Editing a minibinder against a MazG-like protein

The starting design is a 72-residue minibinder whose two helices lie against a helical stretch of a MazG-like family protein. The structures and every effect on binding described here come from a structure prediction model, not a lab test.

The target sequence, possibly one domain of the protein: MAMHDKEFDITRSLKIIEKLKAQLLSDVANLFSGMLDYGNQSYQDRGDLLANIIILTYLLAKRLGIPYNTLDMKIRNKLKVGILENTDEQEWFADLTALLRHLDGAYEKNRRS

The starting binder: SGLTEAEIQALKAEYRQVVKLMKELAQEKKQIVEDADGDNFSDAQTARLRQILIDFGKLVARGLTILWILNN

This is the structural model for those sequences.
Amino acid sequence: MAMHDKEFDITRSLKIIEKLKAQLLSDVANLFSGMLDYGNQSYQDRGDLLANIIILTYLLAKRLGIPYNTLDMKIRNKLKVGILENTDEQEWFADLTALLRHLDGAYEKNRRS
Amino acid sequence: SGLTEAEIQALKAEYRQVVKLMKELAQEKKQIVEDADGDNFSDAQTARLRQILIDFGKLVARGLTILWILNN
């Protein structure tokens, strides 16, 4: 591993990584701002914050060496494990199963197009 | 059950302070990153960025605890 290549990538990635982390902290703080008084934060604003957090998590993962498709596979695998571990929790089991089905449906549609 | 109205309002006030501090830490981090000379952080900047993350994490934990108390 060449020191020049690693230092160059780390320097560029480090500032970008710190920017992504700063924005993530800001979005989490804004989400918390609405959790006490849901009337002060619209449904649309919560959706935008959650979507931004998801986007930032993928971008951060990529900068940390985890490609988008790898993160997708890790999410699906964690859902599969979570479903098996929560067969006694009907509501949680159903939520995780529906999310996995949603993600698998989006994957299949994208592959066929 | 068990909490007076005064205790509920005190927890809500603490929660608002927790969120205010979280926002201030996030803004400070943004400013440190913006102030960095190109892609280089000084030792002082690096130490502060690390401490911001630690303090933010403590605030998240306290905020979640307050929300749990208020909902149970």

The binder's first helix runs along the target from L36 back to K15, and its connecting loop sits by target L14, K15 and E18. Its second helix lies against target L25, V28, F32 and M35. Each step edits the binder and is compared with the baseline, the best design so far.

The first step is K12E/Y15Q/K23A. Binder K12 and Y15 rest on target L36, with Y15 also covering F32 and hydrogen bonding to its backbone. K23 touches target A29 and hydrogen bonds to S33. As for these edits, the binder ends up binding worse in the prediction. The model cannot place it reliably. Losing the tyrosine ring is a plausible cause, though any of the three edits could contribute. The starting design remains the baseline.

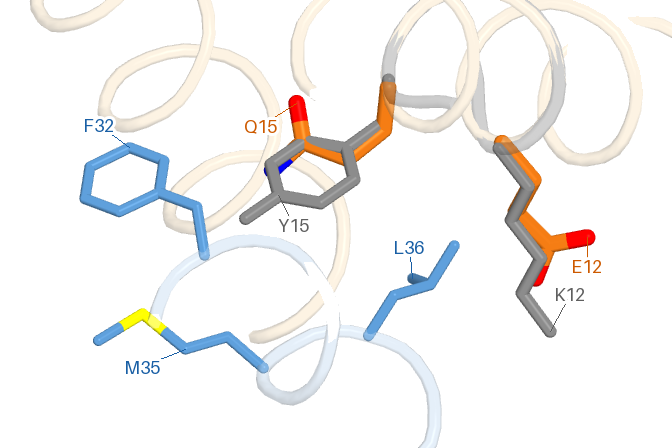
Y15Q and K12E, laid onto the earlier pose near target F32, M35 and L36, with old side chains gray, new ones orange and target residues blue. Here and below, any dashes link polar atoms that lie close in one sampled model; the text follows the consensus of the predictions, so the two can differ.

Next comes K23F/L53E, replacing that same lysine by target A29 and S33, plus a second-helix leucine with no steady target contact. With K23F/L53E, the modelled binder appears to bind the target far more tightly. F23 lies against target A29 and N30, while E53 forms a salt bridge with target K21 despite the like charge of E18 nearby. Binder L49 also reaches target E18. A flat ring over a small alanine and a new charge pair could both help. Both edits enter the baseline.

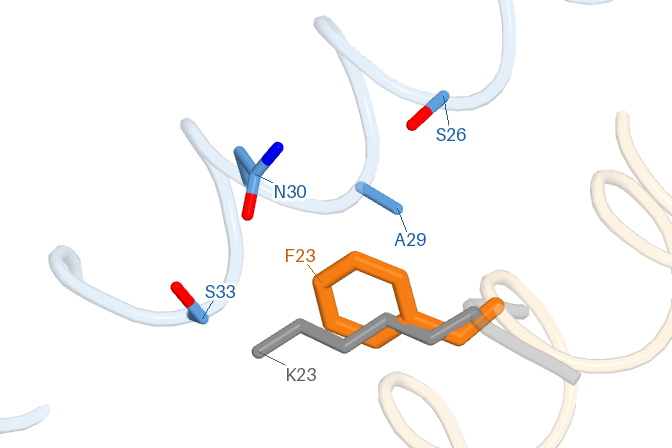
K23F beside target S26, A29, N30 and S33.

The third step is K29N/E53L/F56L. Binder K29 pairs with target E18 and touches K21 and A22, E53 pairs with target K21, and F56 covers target L25 and V28. Honestly, this mutant looks like a big step backward for predicted binding. No dependable pose emerges. Removing salt bridges while shrinking a hydrophobic side chain probably takes too much from the middle of the interface.

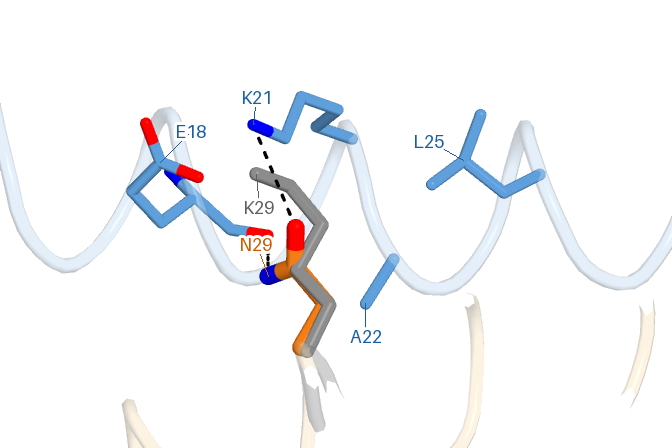
K29N beside target E18, K21, A22 and L25.

K12L/M22K/L64R changes the lysine on target L36, the methionine spanning target V28, A29 and F32, and another leucine-sized contact on that same F32. Against the target, this variant is predicted to perform far worse than the baseline. Its position is left unresolved. The likely trouble is putting positive charges on a nonpolar patch, where they would shed water without gaining an acidic partner.

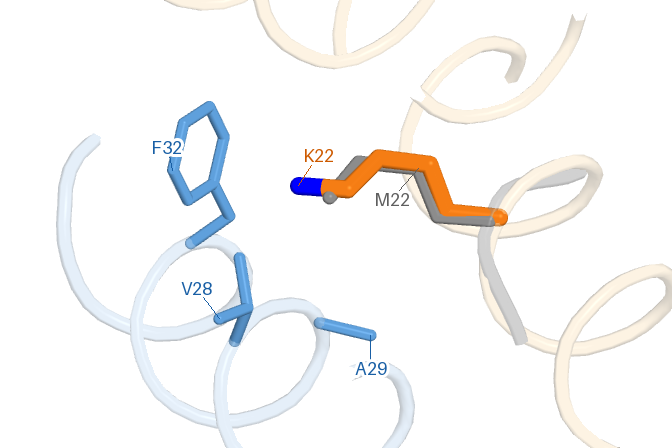
M22K, laid onto the earlier pose near target V28, A29 and F32.

In F23L/F41K, the outgoing rings are F23, on target A29 and N30, and the loop's F41, on target L14, K15 and E18. As for this pair, the binder ends up with much worse predicted binding. L23 reaches only target A29, and K41 finds no stable partner. Binder V33 and L49 lose contacts too, although K30 and F56 gain some. Both rings seem to offer surface that their replacements cannot match.

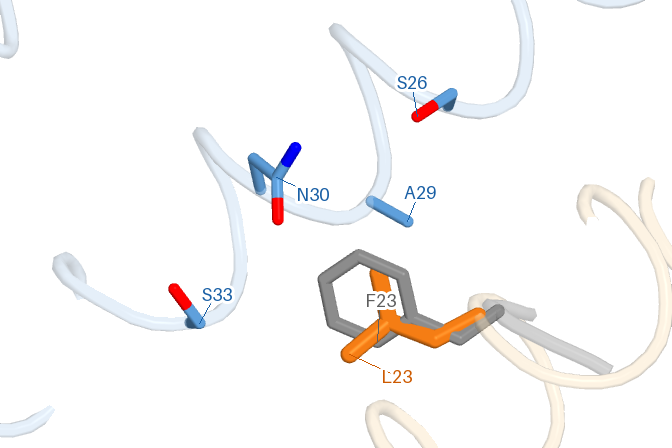
F23L beside target S26, A29, N30 and S33.

The next step, F23Y/L67R, alters the ring over target A29 and N30 and the leucine against target M35. With these edits, the binder appears to bind far less tightly in the model. Y23 only grazes target S26, A29 and N30. R67 still meets target M35, but binder K12 leaves target L36. Tyrosine's extra hydroxyl may keep the ring from settling, and arginine's charge may suit a methionine neighbor poorly.

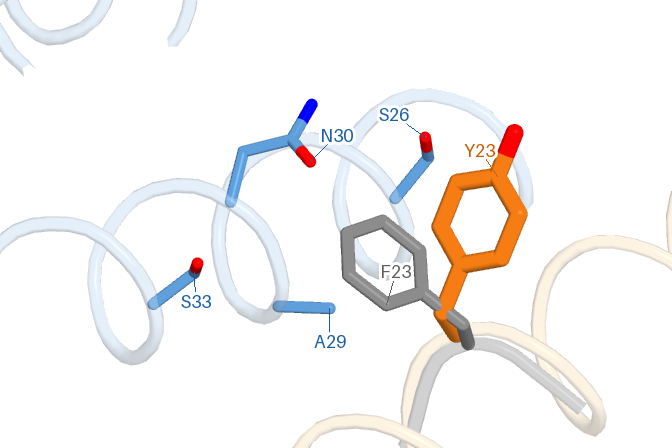
F23Y beside target S26, A29, N30 and S33.

I52L/G63S/L67E works along the second helix, where I52 brushes target L25, G63 brushes target F32 and L67 leans on target M35. Honestly, the computed result looks like a large setback. The model settles on no clear arrangement. A charged glutamate by methionine, or a serine crowding the target's ring, could be responsible.

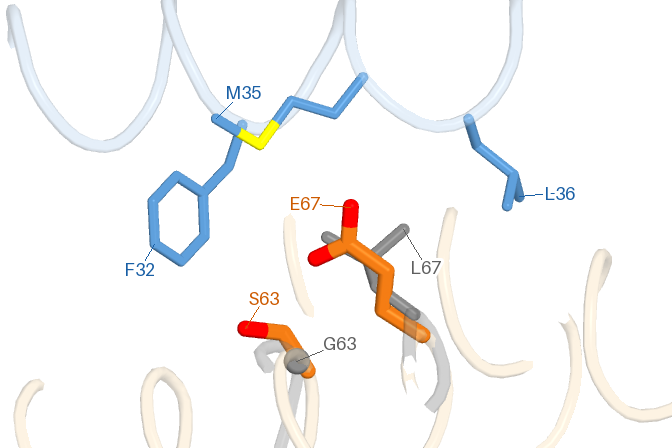
L67E and G63S near target F32, M35 and L36.

Then comes Y15E/D39E/L64V. Binder Y15 and L64 both contact target F32, with Y15 also reaching L36. In the loop, D39 touches target L14 and hydrogen bonds to the backbone of L14 and K15. Against the target, the variant is expected to perform far worse than the baseline. E15 keeps only target L36, and E39 shifts to target T11, giving up the backbone bonds. V64 stays on target F32, joined by binder L67. The lost ring and hydrogen bonds are likely costs, and keeping the charge at 39 does not preserve its contacts.

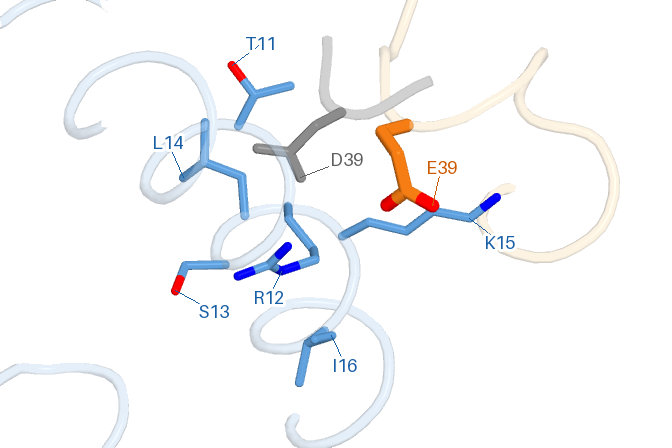
D39E beside target residues T11 through I16.

G63V/L70Q changes two light contacts, the glycine near target F32 and a leucine near target L36. As for G63V/L70Q, the modelled binder ends up binding much worse. V63 now presses on target F32, and Q70 remains marginal. Meanwhile, binder M22 loses target V28 and L67 loses target M35. The added bulk may wedge the helices apart, suggesting that glycine leaves room the target's ring needs.

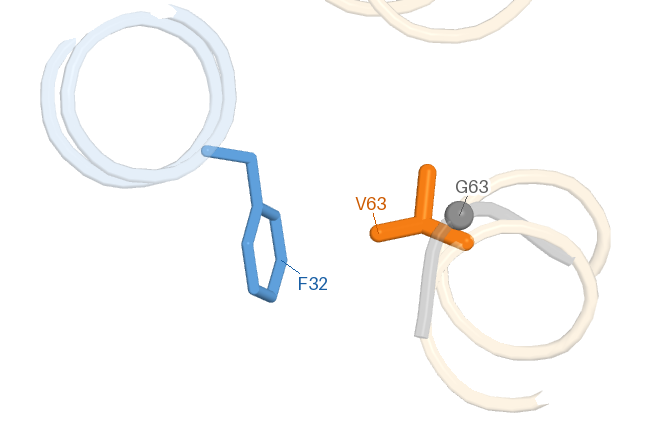
G63V beside target F32.

In M22L/A36K, the methionine spans target V28, A29 and F32, while the loop alanine just skims target K15. With this pair, the binder is predicted to bind far less tightly. L22 keeps target A29 and F32 but misses V28, and K36 makes no lasting contact. Binder K30, V33 and L49 also lose contacts. Branched leucine may lack methionine's reach, and a new lysine near target K15 may be repelled.

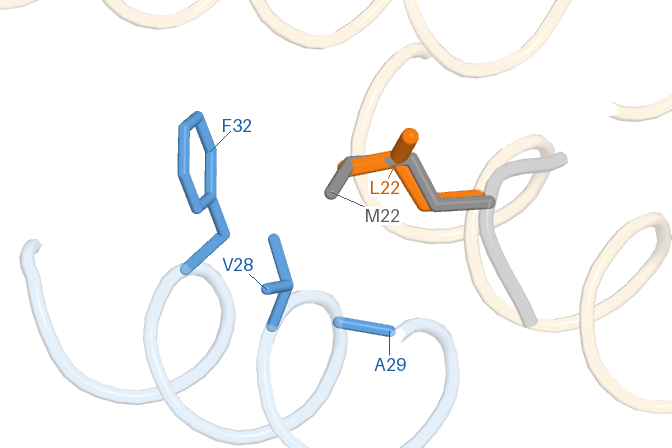
M22L beside target V28, A29 and F32.

Y15I/F23Y/D39Q edits the tyrosine on target F32 and L36, the phenylalanine on target A29 and N30, and the aspartate bonded to the target backbone at L14 and K15. Honestly, this mutant looks like a major decline in predicted binding. There is no trustworthy pose to inspect. Disturbing both ends and the middle of the interface at once makes the cause hard to locate.

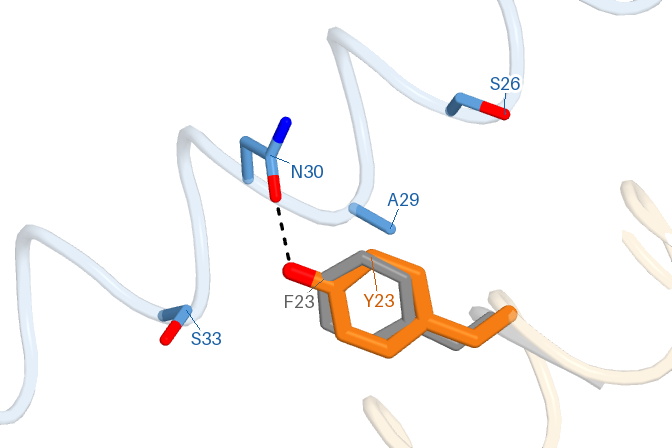
F23Y near target S26, A29, N30 and S33.

The following step is K29Y/T46S/R50D. Binder K29 and R50 each form a salt bridge with target E18 while sitting near the like charge of target K21. K29 also touches target K21 and A22, and T46 has no steady contact. Against the target, this variant performs better than the baseline in the prediction. Y29 hydrogen bonds to target E18 and K21 and lies against K21, A22 and L25. S46 and D50 make no steady contacts. Binder A36 gains a backbone hydrogen bond to target K15, while K30 and L49 lose contacts. Tyrosine plausibly suits this mixed-charge site because its hydroxyl can both donate and accept, though relieving repulsion at 50 may also help. All three edits join the baseline.

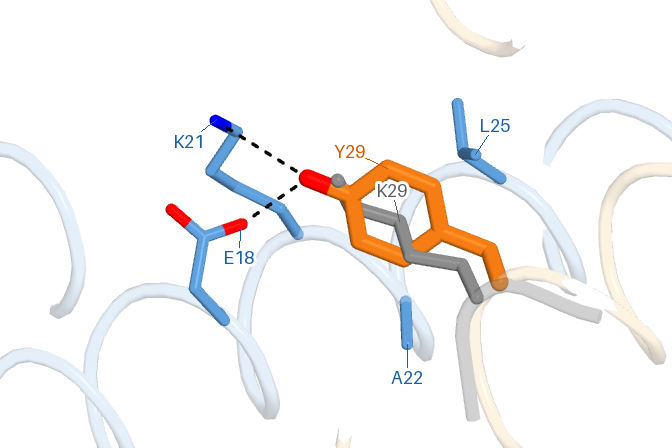
K29Y beside target E18, K21, A22 and L25.

F41L/F56K replaces the ring on target L14, K15 and E18 and the ring on target L25 and V28. As for these edits, the binder ends up far worse in computed binding. Its placement becomes uncertain. Lysine is probably a poor match for leucine and valine, and the smaller residue at 41 may add to the loss.

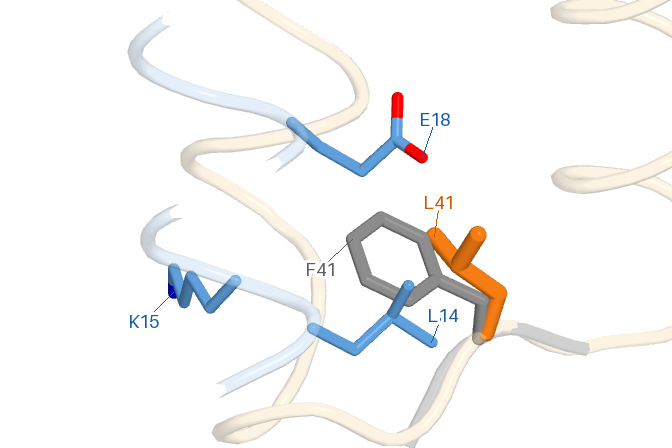
F41L, laid onto the earlier pose near target L14, K15 and E18.

Next is D39P/L64K. In this baseline, binder D39 hydrogen bonds to target S13 and the K15 backbone and touches L14, while L64 sits on target F32. With D39P/L64K, the binder appears to bind less tightly in the model. P39 contacts target T11 instead, binder F41 loses target L14, and K64 stays on target F32. Proline's side chain cannot hydrogen bond, which probably loosens the loop.

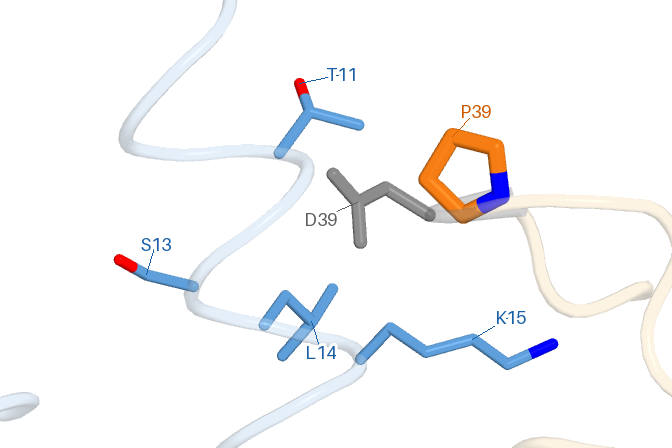
D39P beside target T11, S13, L14 and K15.

Y29Q/D39L changes the tyrosine engaging target E18, K21, A22 and L25, and the aspartate at target S13, L14 and K15. Honestly, the prediction looks like a step backward. Q29 hydrogen bonds to target E18 and touches A22, but misses K21 and L25. L39 moves to target F8, T11 and R12. Binder V33 and A36 lose their backbone bonds to target K15, while G38 gains one. Glutamine seems to do only part of the ring's job, and leucine cannot replace aspartate's polar grip.

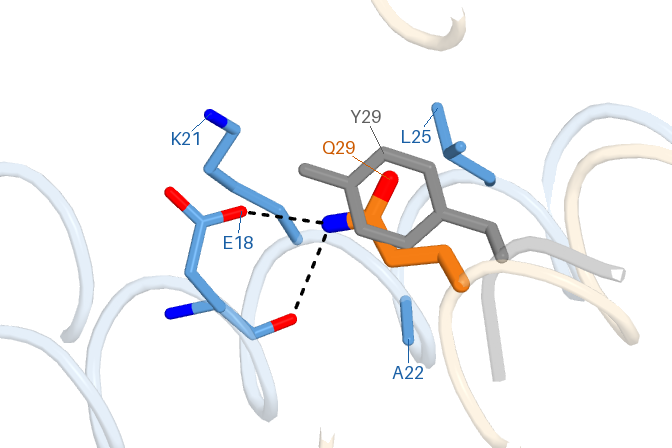
Y29Q beside target E18, K21, A22 and L25.

F56L/L64R alters the second helix where it meets target L25, V28 and F32. Against the target, this variant is predicted to perform far worse than the baseline. The model again finds no convincing placement. Less hydrophobic surface at 56 and a bulky charge at 64 could each be responsible.

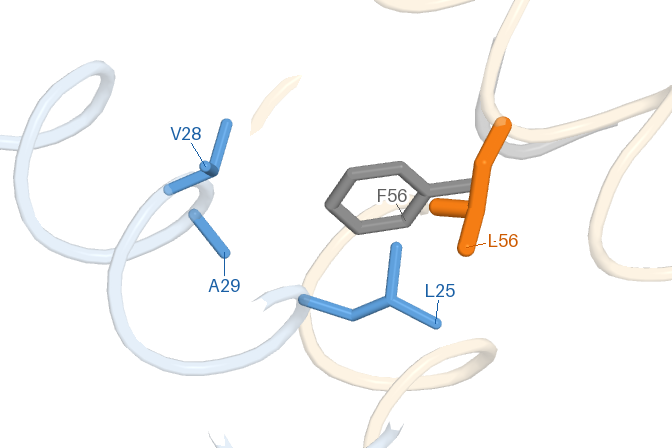
F56L beside target L25, V28 and A29.

The best design overall carries K23F/K29Y/T46S/R50D/L53E. It has a confidently modelled interface and is predicted to bind far better than the start.

Its sequence: SGLTEAEIQALKAEYRQVVKLMFELAQEYKQIVEDADGDNFSDAQSARLDQIEIDFGKLVARGLTILWILNN

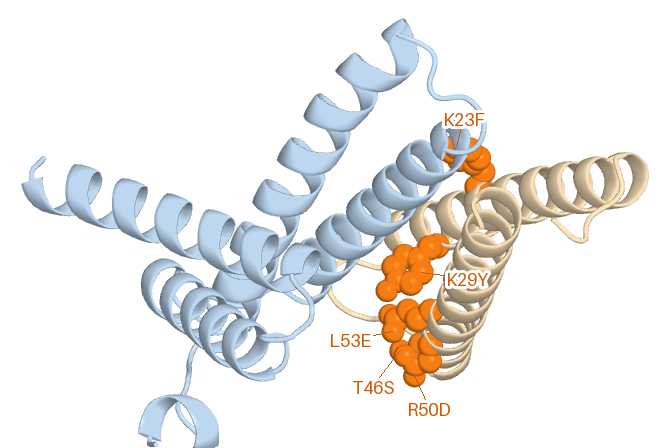
The whole final complex, with the target pale blue, the binder pale orange and side chains that differ from the start as orange spheres.

So what does this target want? Every step changes several residues, so individual preferences are inferences. The predictions favor hydrophobic cover for target L25, V28, F32, M35 and L36, supplied by binder Y15, M22, F56, V60, L64 and L67, with glycine leaving space at 63. They favor phenylalanine at binder 23, over target A29 and N30. Around target E18 and K21, they favor a hydrogen-bonding ring at binder 29 and glutamate at 53. In the binder's loop, they favor a short acidic D39 for hydrogen bonds and an aromatic F41 against target L14, K15 and E18.

The predictions argue against charges on the hydrophobic patch, extra bulk at binder 63 and smaller replacements for the interface rings. Even the close swaps F23Y, M22L and D39E appear only in designs with weaker predicted binding.